# Substitutions in a minibinder against a carrier domain

The target is a carrier domain-containing protein from Pseudomonadota.

Target sequence: MNENVVRNANTVNVHTVGETILIVSEVLQLSDRTRQAMTAETCLLGAVPEFDSMAVVSIITALEEQYGFIVDDDEVEASTFETVGSLADFVNKKLS

Starting minibinder: SPEERRKAAIIIDMHALNVKEMLKLPGFLRRRDQAIERGEASPQDLRDFDAYEQFSRRKIAAMRQLLQQAEQAAARGEPIDGVQAAFLAVNRQ

Modelled complex:
């Protein structure tokens, strides 16, 4: 079952995780040091004071503007914003 | 500690509920603007739109204030169960 592990990692995962980090960093005005330390495993909602409900909505708005999709309230759960990776997965699903 | 972990989980859930409520307002405003642009909004509709927007903004503000209180109480090692109950009561409105 290793084909699912290696599928399109170069084109989809690199773009989405990297883009998600850039958008989060821009919206929250994070330092270059903080941005460079972020990975797909970085915790978001509830992990730092800066990542609150206002931050999440601002990030969603930035994603909507960047990618041209609309996010409804029924598409969002606590798990969506658990990590950079979960947020990137959400973006991938919206773009597919 | 188990109690700190419990409070953190509650606060994360409160954030998620607040986000969901906040996301309803942009969707409503888009639909309102479309109805007005298409000439599909009666005078009663316009009053209803204004009433909903005011209600929504007041609800969001109340939930945010209670969430801030919960975070502050948790940071001080204080119980948050009362603030959580108030938050959930507002969310049910």

Every structure and every effect on binding described here comes from computational prediction, not from measurement.

## Step 1: I to E at position 12, L to F at position 23, R to S at position 64

What do these substitutions do to the predicted interaction? They loosen it greatly, so the starting sequence remains the working design.

On the binder's first helix, I12 rests against target L45 and G46, and L23 against target I60, D73 and V76. On its second helix, R64 meets target M54. The variant cannot be placed reliably on the target. Disturbing these largely nonpolar contacts may be the cause, but no substitution can be singled out.

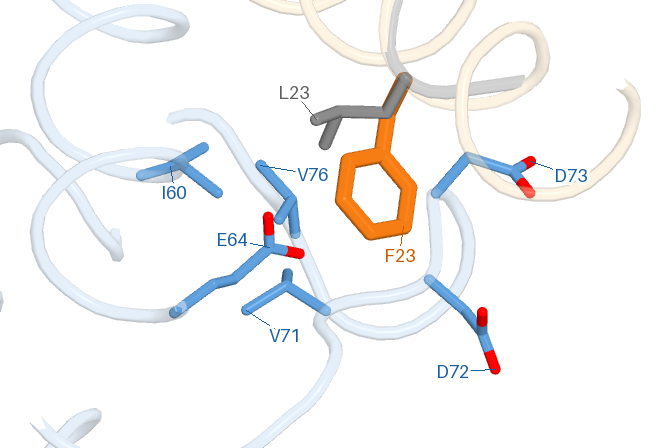
L to F at position 23, overlaid on the earlier pose, with the old side chain gray, the new one orange and target residues, including I60, D73 and V76, blue. The close-ups each come from a single predicted structure, whose polar contacts are dashed; the text goes by what most predictions agree on, which may be fewer bonds.

## Step 2: I to Q at position 12, K to L at position 20, R to H at position 64

Is predicted binding diminished in this variant? Yes, severely, and the working design stays as it is.

Besides altering the packing residues I12 and R64, this step removes binder K20, which hydrogen-bonds to the backbone of target D73 and V76. A leucine side chain cannot make such bonds. That may contribute, although the model offers no trustworthy complex to inspect.

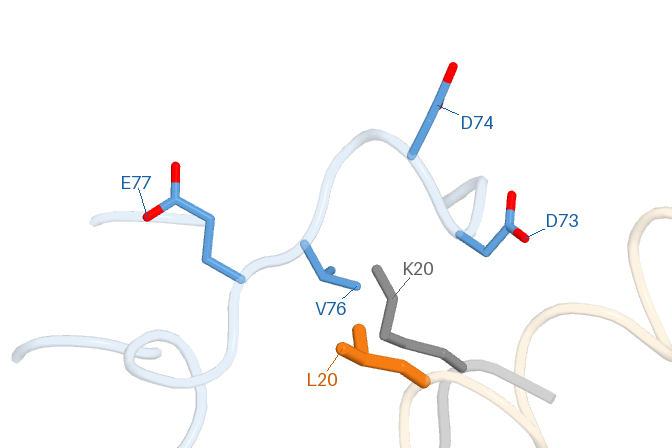
K to L at position 20, near target D73, D74, V76 and E77.

## Step 3: D to A at position 13, H to K at position 15, K to Y at position 20

If I introduce these together, does predicted binding go down? Yes, it drops steeply, and none is kept.

Binder D13 only grazes target A78, but H15 lies against target L45 and D52 and hydrogen-bonds with S53. Replacing both H15 and K20 plausibly removes important anchors, and no dependable binding arrangement emerges.

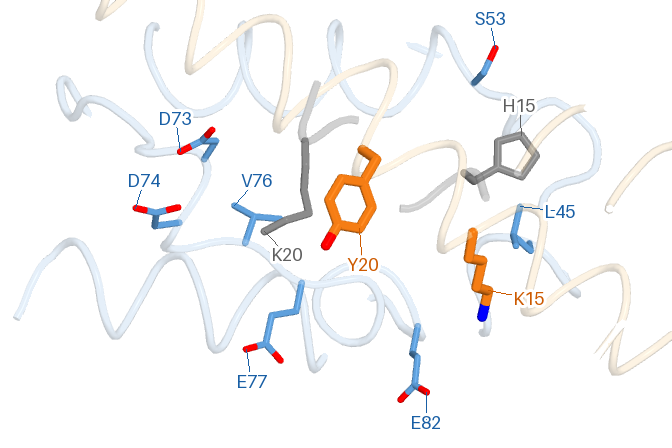
H to K at position 15 and K to Y at position 20, near target L45, S53, D73 and V76.

## Step 4: K to F at position 20

True or false: this substitution is expected to favor binding. False; it is predicted to disfavor binding strongly, and it is dropped.

Here binder K20 changes alone, and that is enough to leave the binder's placement uncertain. Lysine's terminal amine can donate hydrogen bonds to the backbone carbonyls of target D73 and V76, whereas a phenyl ring cannot. The earlier variants with leucine and tyrosine also fit a need for that amine.

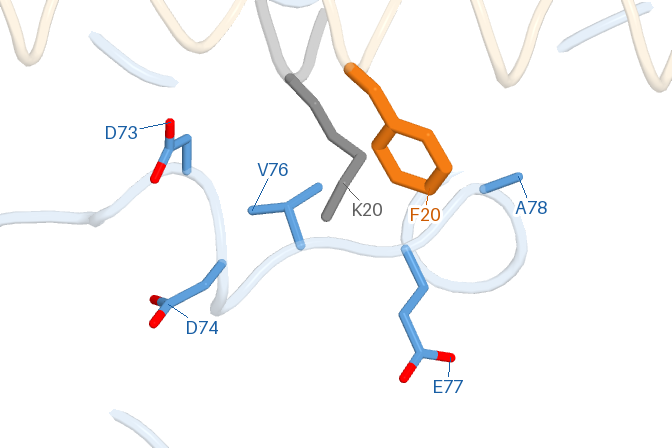
K to F at position 20, near target D73, V76 and E77.

## Step 5: R to Y at position 64

Should this substitution go into affinity maturation? No; it is predicted to undermine binding, so R64 stays.

Binder R64 lies against target M54. Tyrosine instead meets target D52 and S53 and hydrogen-bonds to the backbone of F51. The binder shifts: its V19 gains target A78, and its M22 and L23 gain target V56, but its I12 leaves target L45 and G46, and its H15 leaves target D52. The new contacts apparently do not repay the loss of the original fit.

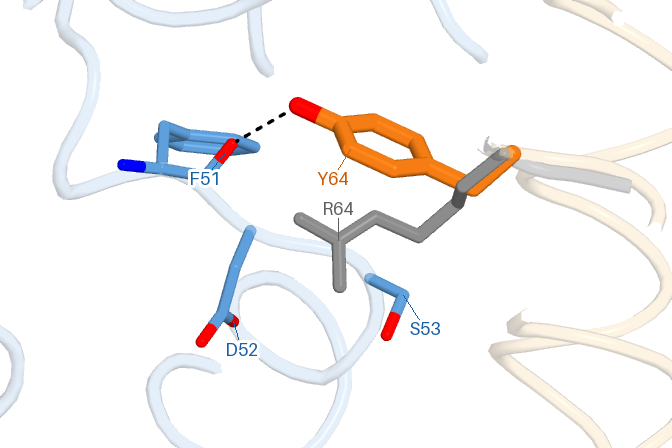
R to Y at position 64, near target F51, D52 and S53, with the old binder overlaid on the new pose.

## Step 6: M to W at position 22, R to W at position 30, L to H at position 67

What happens to the modelled interaction with these substitutions? It becomes far looser, and all are discarded.

Binder M22 sits against target M54 and V57, binder R30 touches target I70, and binder L67 just brushes target S53. Tryptophan may be too bulky and rigid to replace the flexible methionine or arginine, but without a credible complex the cause remains open.

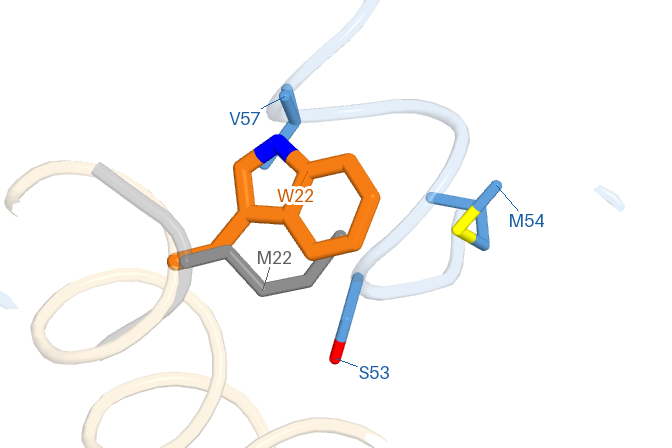
M to W at position 22, overlaid on the earlier pose, near target S53, M54 and V57.

## Step 7: K to R at position 24

Is computed binding diminished in the R24 variant? No; it is enhanced, and this becomes the working design.

Binder K24 simply rests against target D73. Arginine keeps that contact and adds a salt bridge, its broad guanidinium group being well suited to a carboxylate. Binder K20 also settles against D73, while binder L23 loses target V76. The salt bridge may explain the gain in this setting.

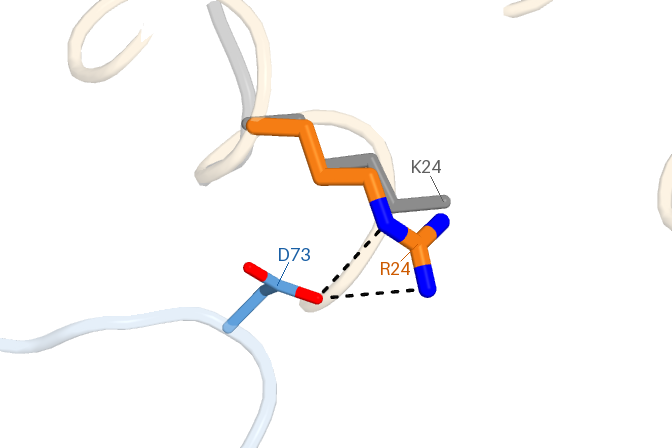
K to R at position 24, beside target D73.

## Step 8: R to E at position 30

If I introduce this glutamate, does predicted binding go down? Yes, it drops, so the working design keeps R30.

Binder R30 leans on target I70, whereas glutamate finds no lasting partner. Binder I12 trades target G46 for A78, binder V19 gains target V76, and binder K20 loses a salt bridge it has been making with target E77. A shorter, negative side chain probably suits this region poorly, since target D72, D73 and D74 are all acidic.

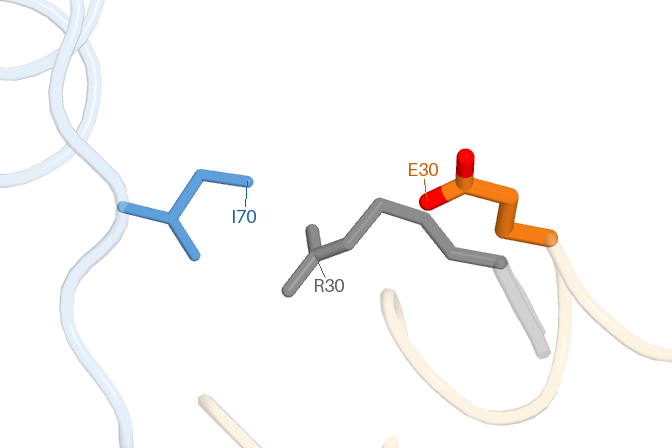
R to E at position 30, beside target I70.

## Step 9: H to N at position 15, N to S at position 18, R to L at position 24

True or false: relative to the working design, this set favors predicted binding. False; it heavily disfavors it and is left behind.

Binder H15 and N18 both hydrogen-bond to target S53, and binder R24 pairs with target D73. The smaller polar residues may fall short of S53, and leucine cannot form a salt bridge. No convincing placement results, and the individual effects cannot be separated.

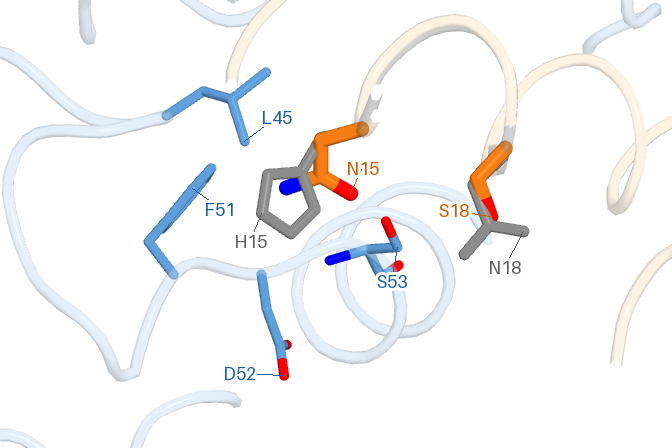
H to N at position 15 and N to S at position 18, overlaid on the earlier pose, near target L45, D52 and S53.

## Step 10: Q to R at position 54

Does this substitution belong in affinity maturation? It is optional; predicted binding seems unaffected, and the working design keeps Q54.

Neither residue at this site on the binder's second helix makes a persistent contact with the target, which probably explains the indifference. Elsewhere, binder L23 regains target V76 and binder V19 loses a contact with target V57.

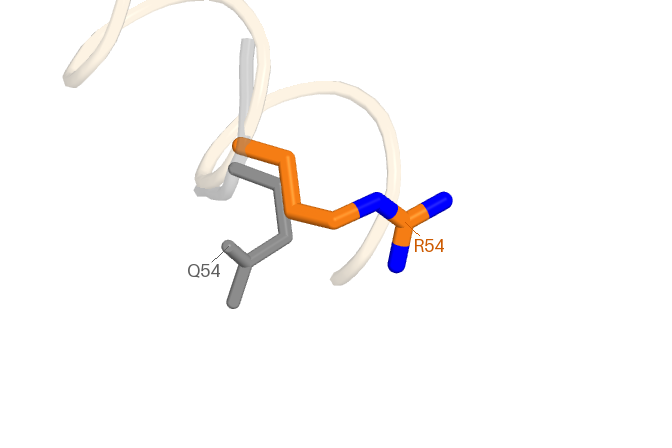
Q to R at position 54, with no target residue near enough to draw.

## Step 11: K to S at position 20, R to M at position 24, R to E at position 30

What does this combination do to the computed interaction? It loosens it drastically and is not carried forward.

In the working design, K20 bonds to the target backbone and pairs with target E77, R24 pairs with target D73, and R30 touches target I70. Stripping these positive charges and adding a negative one likely spoils the match with the acidic surface. The model cannot settle on a bound arrangement.

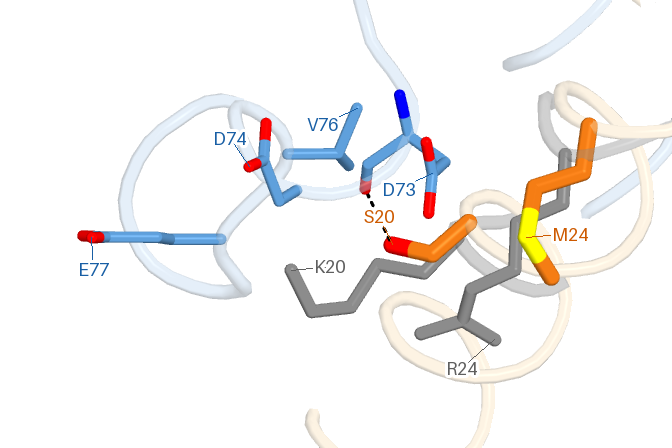
K to S at position 20 and R to M at position 24, near target D73, V76 and E77.

## Step 12: R to A at position 5, A to E at position 16, P to K at position 26

Is modelled binding diminished in this variant? No; it is enhanced, and all three substitutions enter the working design.

Binder position 5 has no stable contact before or after. Binder A16 touches only target A78, while E16 also lies along target E77 and hydrogen-bonds to the backbone of A78. Binder P26 has no regular partner, but K26 reaches target T61 and forms a salt bridge with E64. Meanwhile binder L23 regains target V76, and binder K20 loses its salt bridge to E77. Positions 16 and 26 look like the contributors, though this step cannot divide the credit.

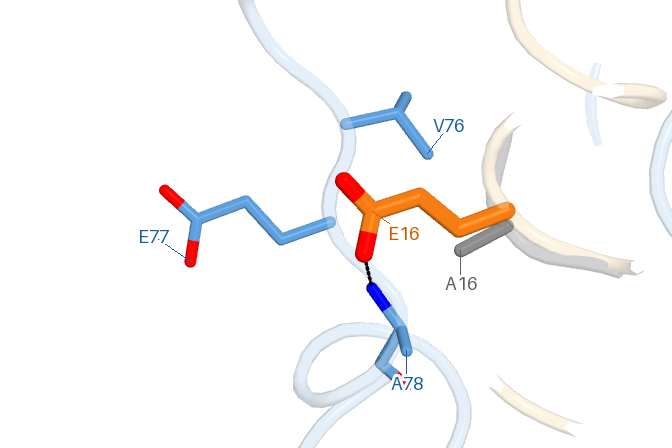
A to E at position 16, near target V76, E77 and A78.

## Step 13: V to M at position 19

If I introduce this methionine, is binding expected to go down? Yes, the prediction is weaker, so V19 stays.

Binder V19 fits against target S53 and V56. Methionine keeps V56 and extends to target V76, E77 and F81, but gives up S53. A wider reach need not mean a better fit: compact valine may fill this spot with less strain and less flexibility to lose.

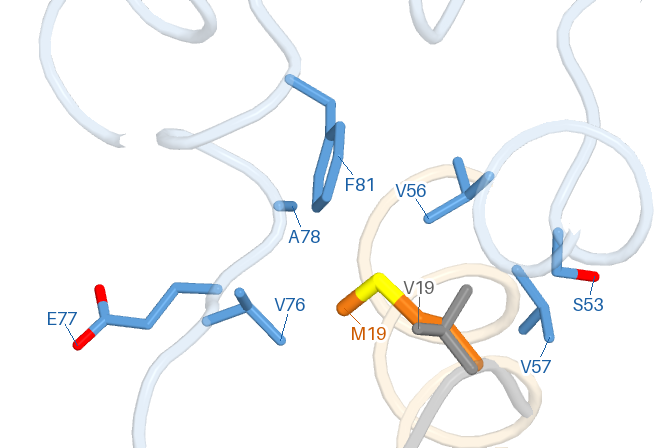
V to M at position 19, near target S53, V56, V76, E77 and F81.

## Step 14: K to A at position 20, L to R at position 23, R to E at position 30

True or false: these substitutions favor computed binding. False; they disfavor it by a wide margin, and the working design is unchanged.

Alanine removes binder K20's backbone hydrogen bonds, arginine puts a charge where binder L23 meets the nonpolar target I60 and V76, and glutamate repeats the substitution from step 8. Each could hurt, and the variant has no reliable position on the target.

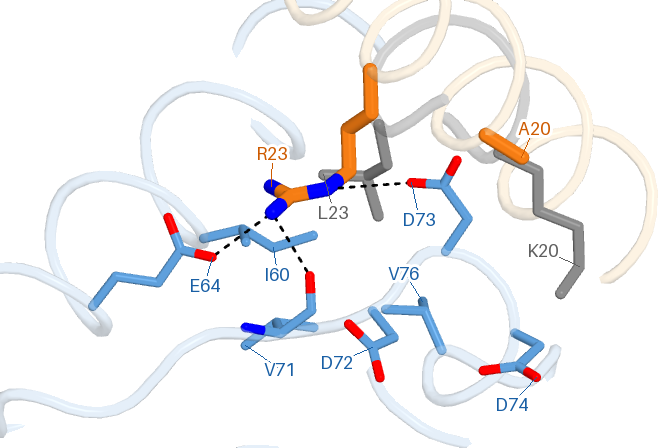
L to R at position 23 and K to A at position 20, near target I60, D73 and V76.

## Step 15: H to F at position 15

Should this substitution go into affinity maturation? Yes; it is predicted to boost binding, and it joins the working design.

Binder H15 touches target L45 and D52 and hydrogen-bonds to S53. Phenylalanine gives up those bonds but lies against target L45, D52, S53 and V56. Binder E16 and N18 lose their packing against target A78 and S53, respectively, while keeping their hydrogen bonds. The patch between L45 and V56 seems to reward a larger, nonpolar ring more than a polar one.

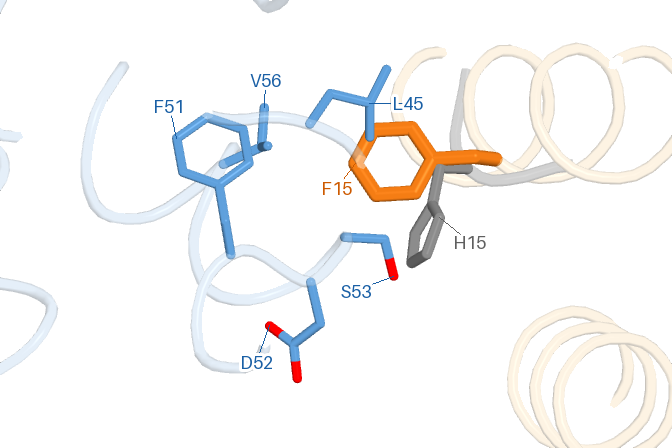
H to F at position 15, near target L45, D52, S53 and V56.

## Step 16: R to K at position 24

What does returning to lysine do to the predicted interaction? Nothing notable; it holds, and R24 is retained.

Binder R24's salt bridge with target D73 gives way to simple packing. Arginine's advantage in step 7 therefore seems to depend on the rest of the design, and the contacts do not show why it fades here.

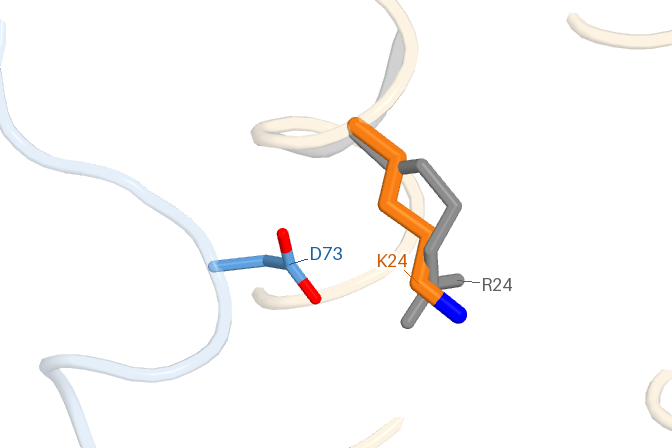
R to K at position 24, beside target D73.

## Step 17: K to E at position 26

Is predicted binding diminished in the E26 variant? Yes, it is diminished, so K26 stays.

Binder K26 rests on target T61 and pairs with target E64, while glutamate holds neither contact. Repulsion from E64 is a reasonable explanation. This supports a positive charge here, without establishing lysine's share of the gain in step 12.

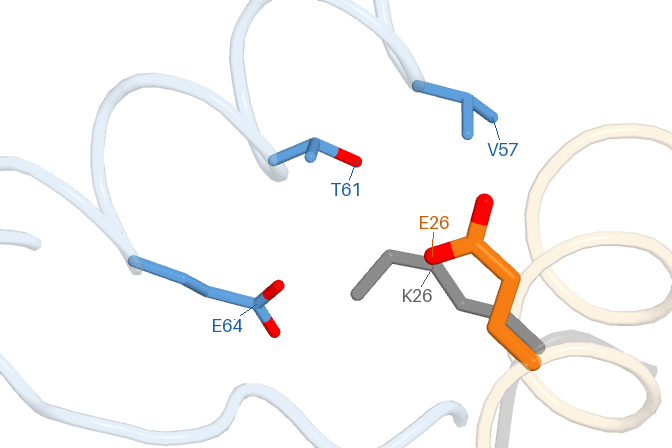
K to E at position 26, near target V57, T61 and E64.

## Step 18: N to Y at position 18

If I introduce this tyrosine, does modelled binding go down? Yes, it falls sharply, and N18 is kept.

Binder N18 hydrogen-bonds to target S53, whereas tyrosine merely presses against it. Binder F15 also loses target D52, and binder V19 loses S53. The large ring probably both removes a useful bond and unsettles its neighbors.

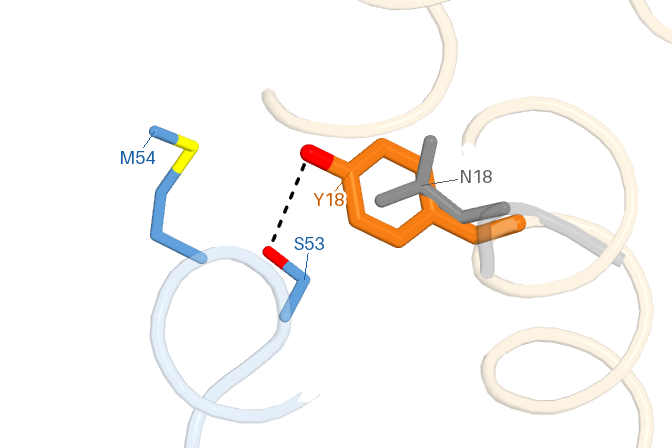
N to Y at position 18, near target S53 and M54.

## Step 19: R to H at position 24

True or false: this substitution is expected to favor binding. False; predicted binding is about the same, and R24 remains.

Histidine replaces binder R24's salt bridge to target D73 with a hydrogen bond. Together with step 16, this suggests that the working design tolerates several ways of engaging D73.

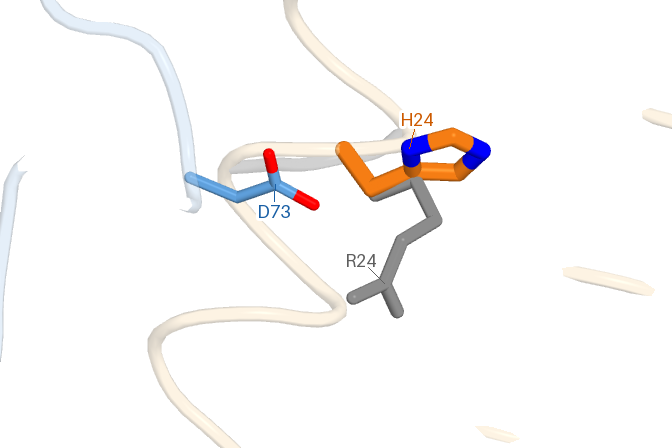
R to H at position 24, beside target D73.

## The final design

The best design overall carries R to A at position 5, H to F at position 15, A to E at position 16, K to R at position 24 and P to K at position 26. It is predicted to bind far better than the start, and its interface is modelled with confidence.

Final sequence: SPEEARKAAIIIDMFELNVKEMLRLKGFLRRRDQAIERGEASPQDLRDFDAYEQFSRRKIAAMRQLLQQAEQAAARGEPIDGVQAAFLAVNRQ

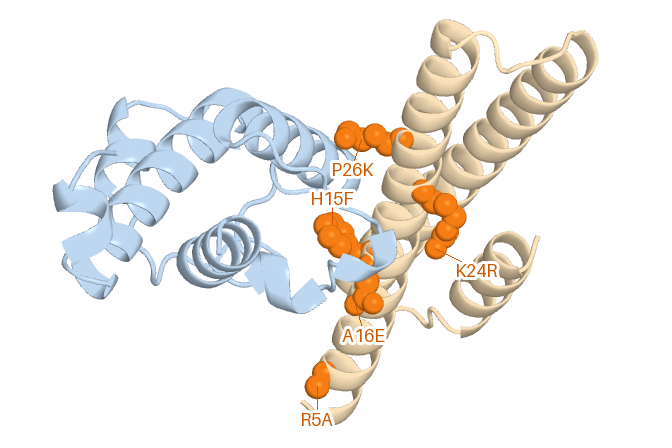
The whole final complex, with the target pale blue, the binder pale orange and side chains that differ from the start as orange spheres.

## What this target wants from a binder

The predictions favor an interface carried mainly by the binder's first helix. Around target L45, S53 and V56, they prefer a nonpolar aromatic ring at binder position 15, a small hydrogen-bonding asparagine at 18 and a compact valine at 19. Binder M22 and L23 extend the nonpolar contact across target M54, V57, I60 and V76, although neither is varied alone. On the second helix, R64 against target M54 fares better than tyrosine.

Toward the target's acidic residues, the predictions mostly favor positive side chains. Binder K20 bonds to the backbone of target D73 and V76, and every variant lacking it fares far worse. Binder K26 pairs with target E64, and binder R30 touches target I70 and, in the final complex, pairs with D72. Binder position 24 is more forgiving, with arginine, lysine and histidine performing similarly in the final setting. Binder E16 is an acidic exception that bonds to the backbone of target A78, though its own contribution is untested.

The predictions argue against replacing K20, placing a negative charge at position 26 or 30, or putting bulkier side chains at positions 18 and 19, even when a larger residue reaches more of the target.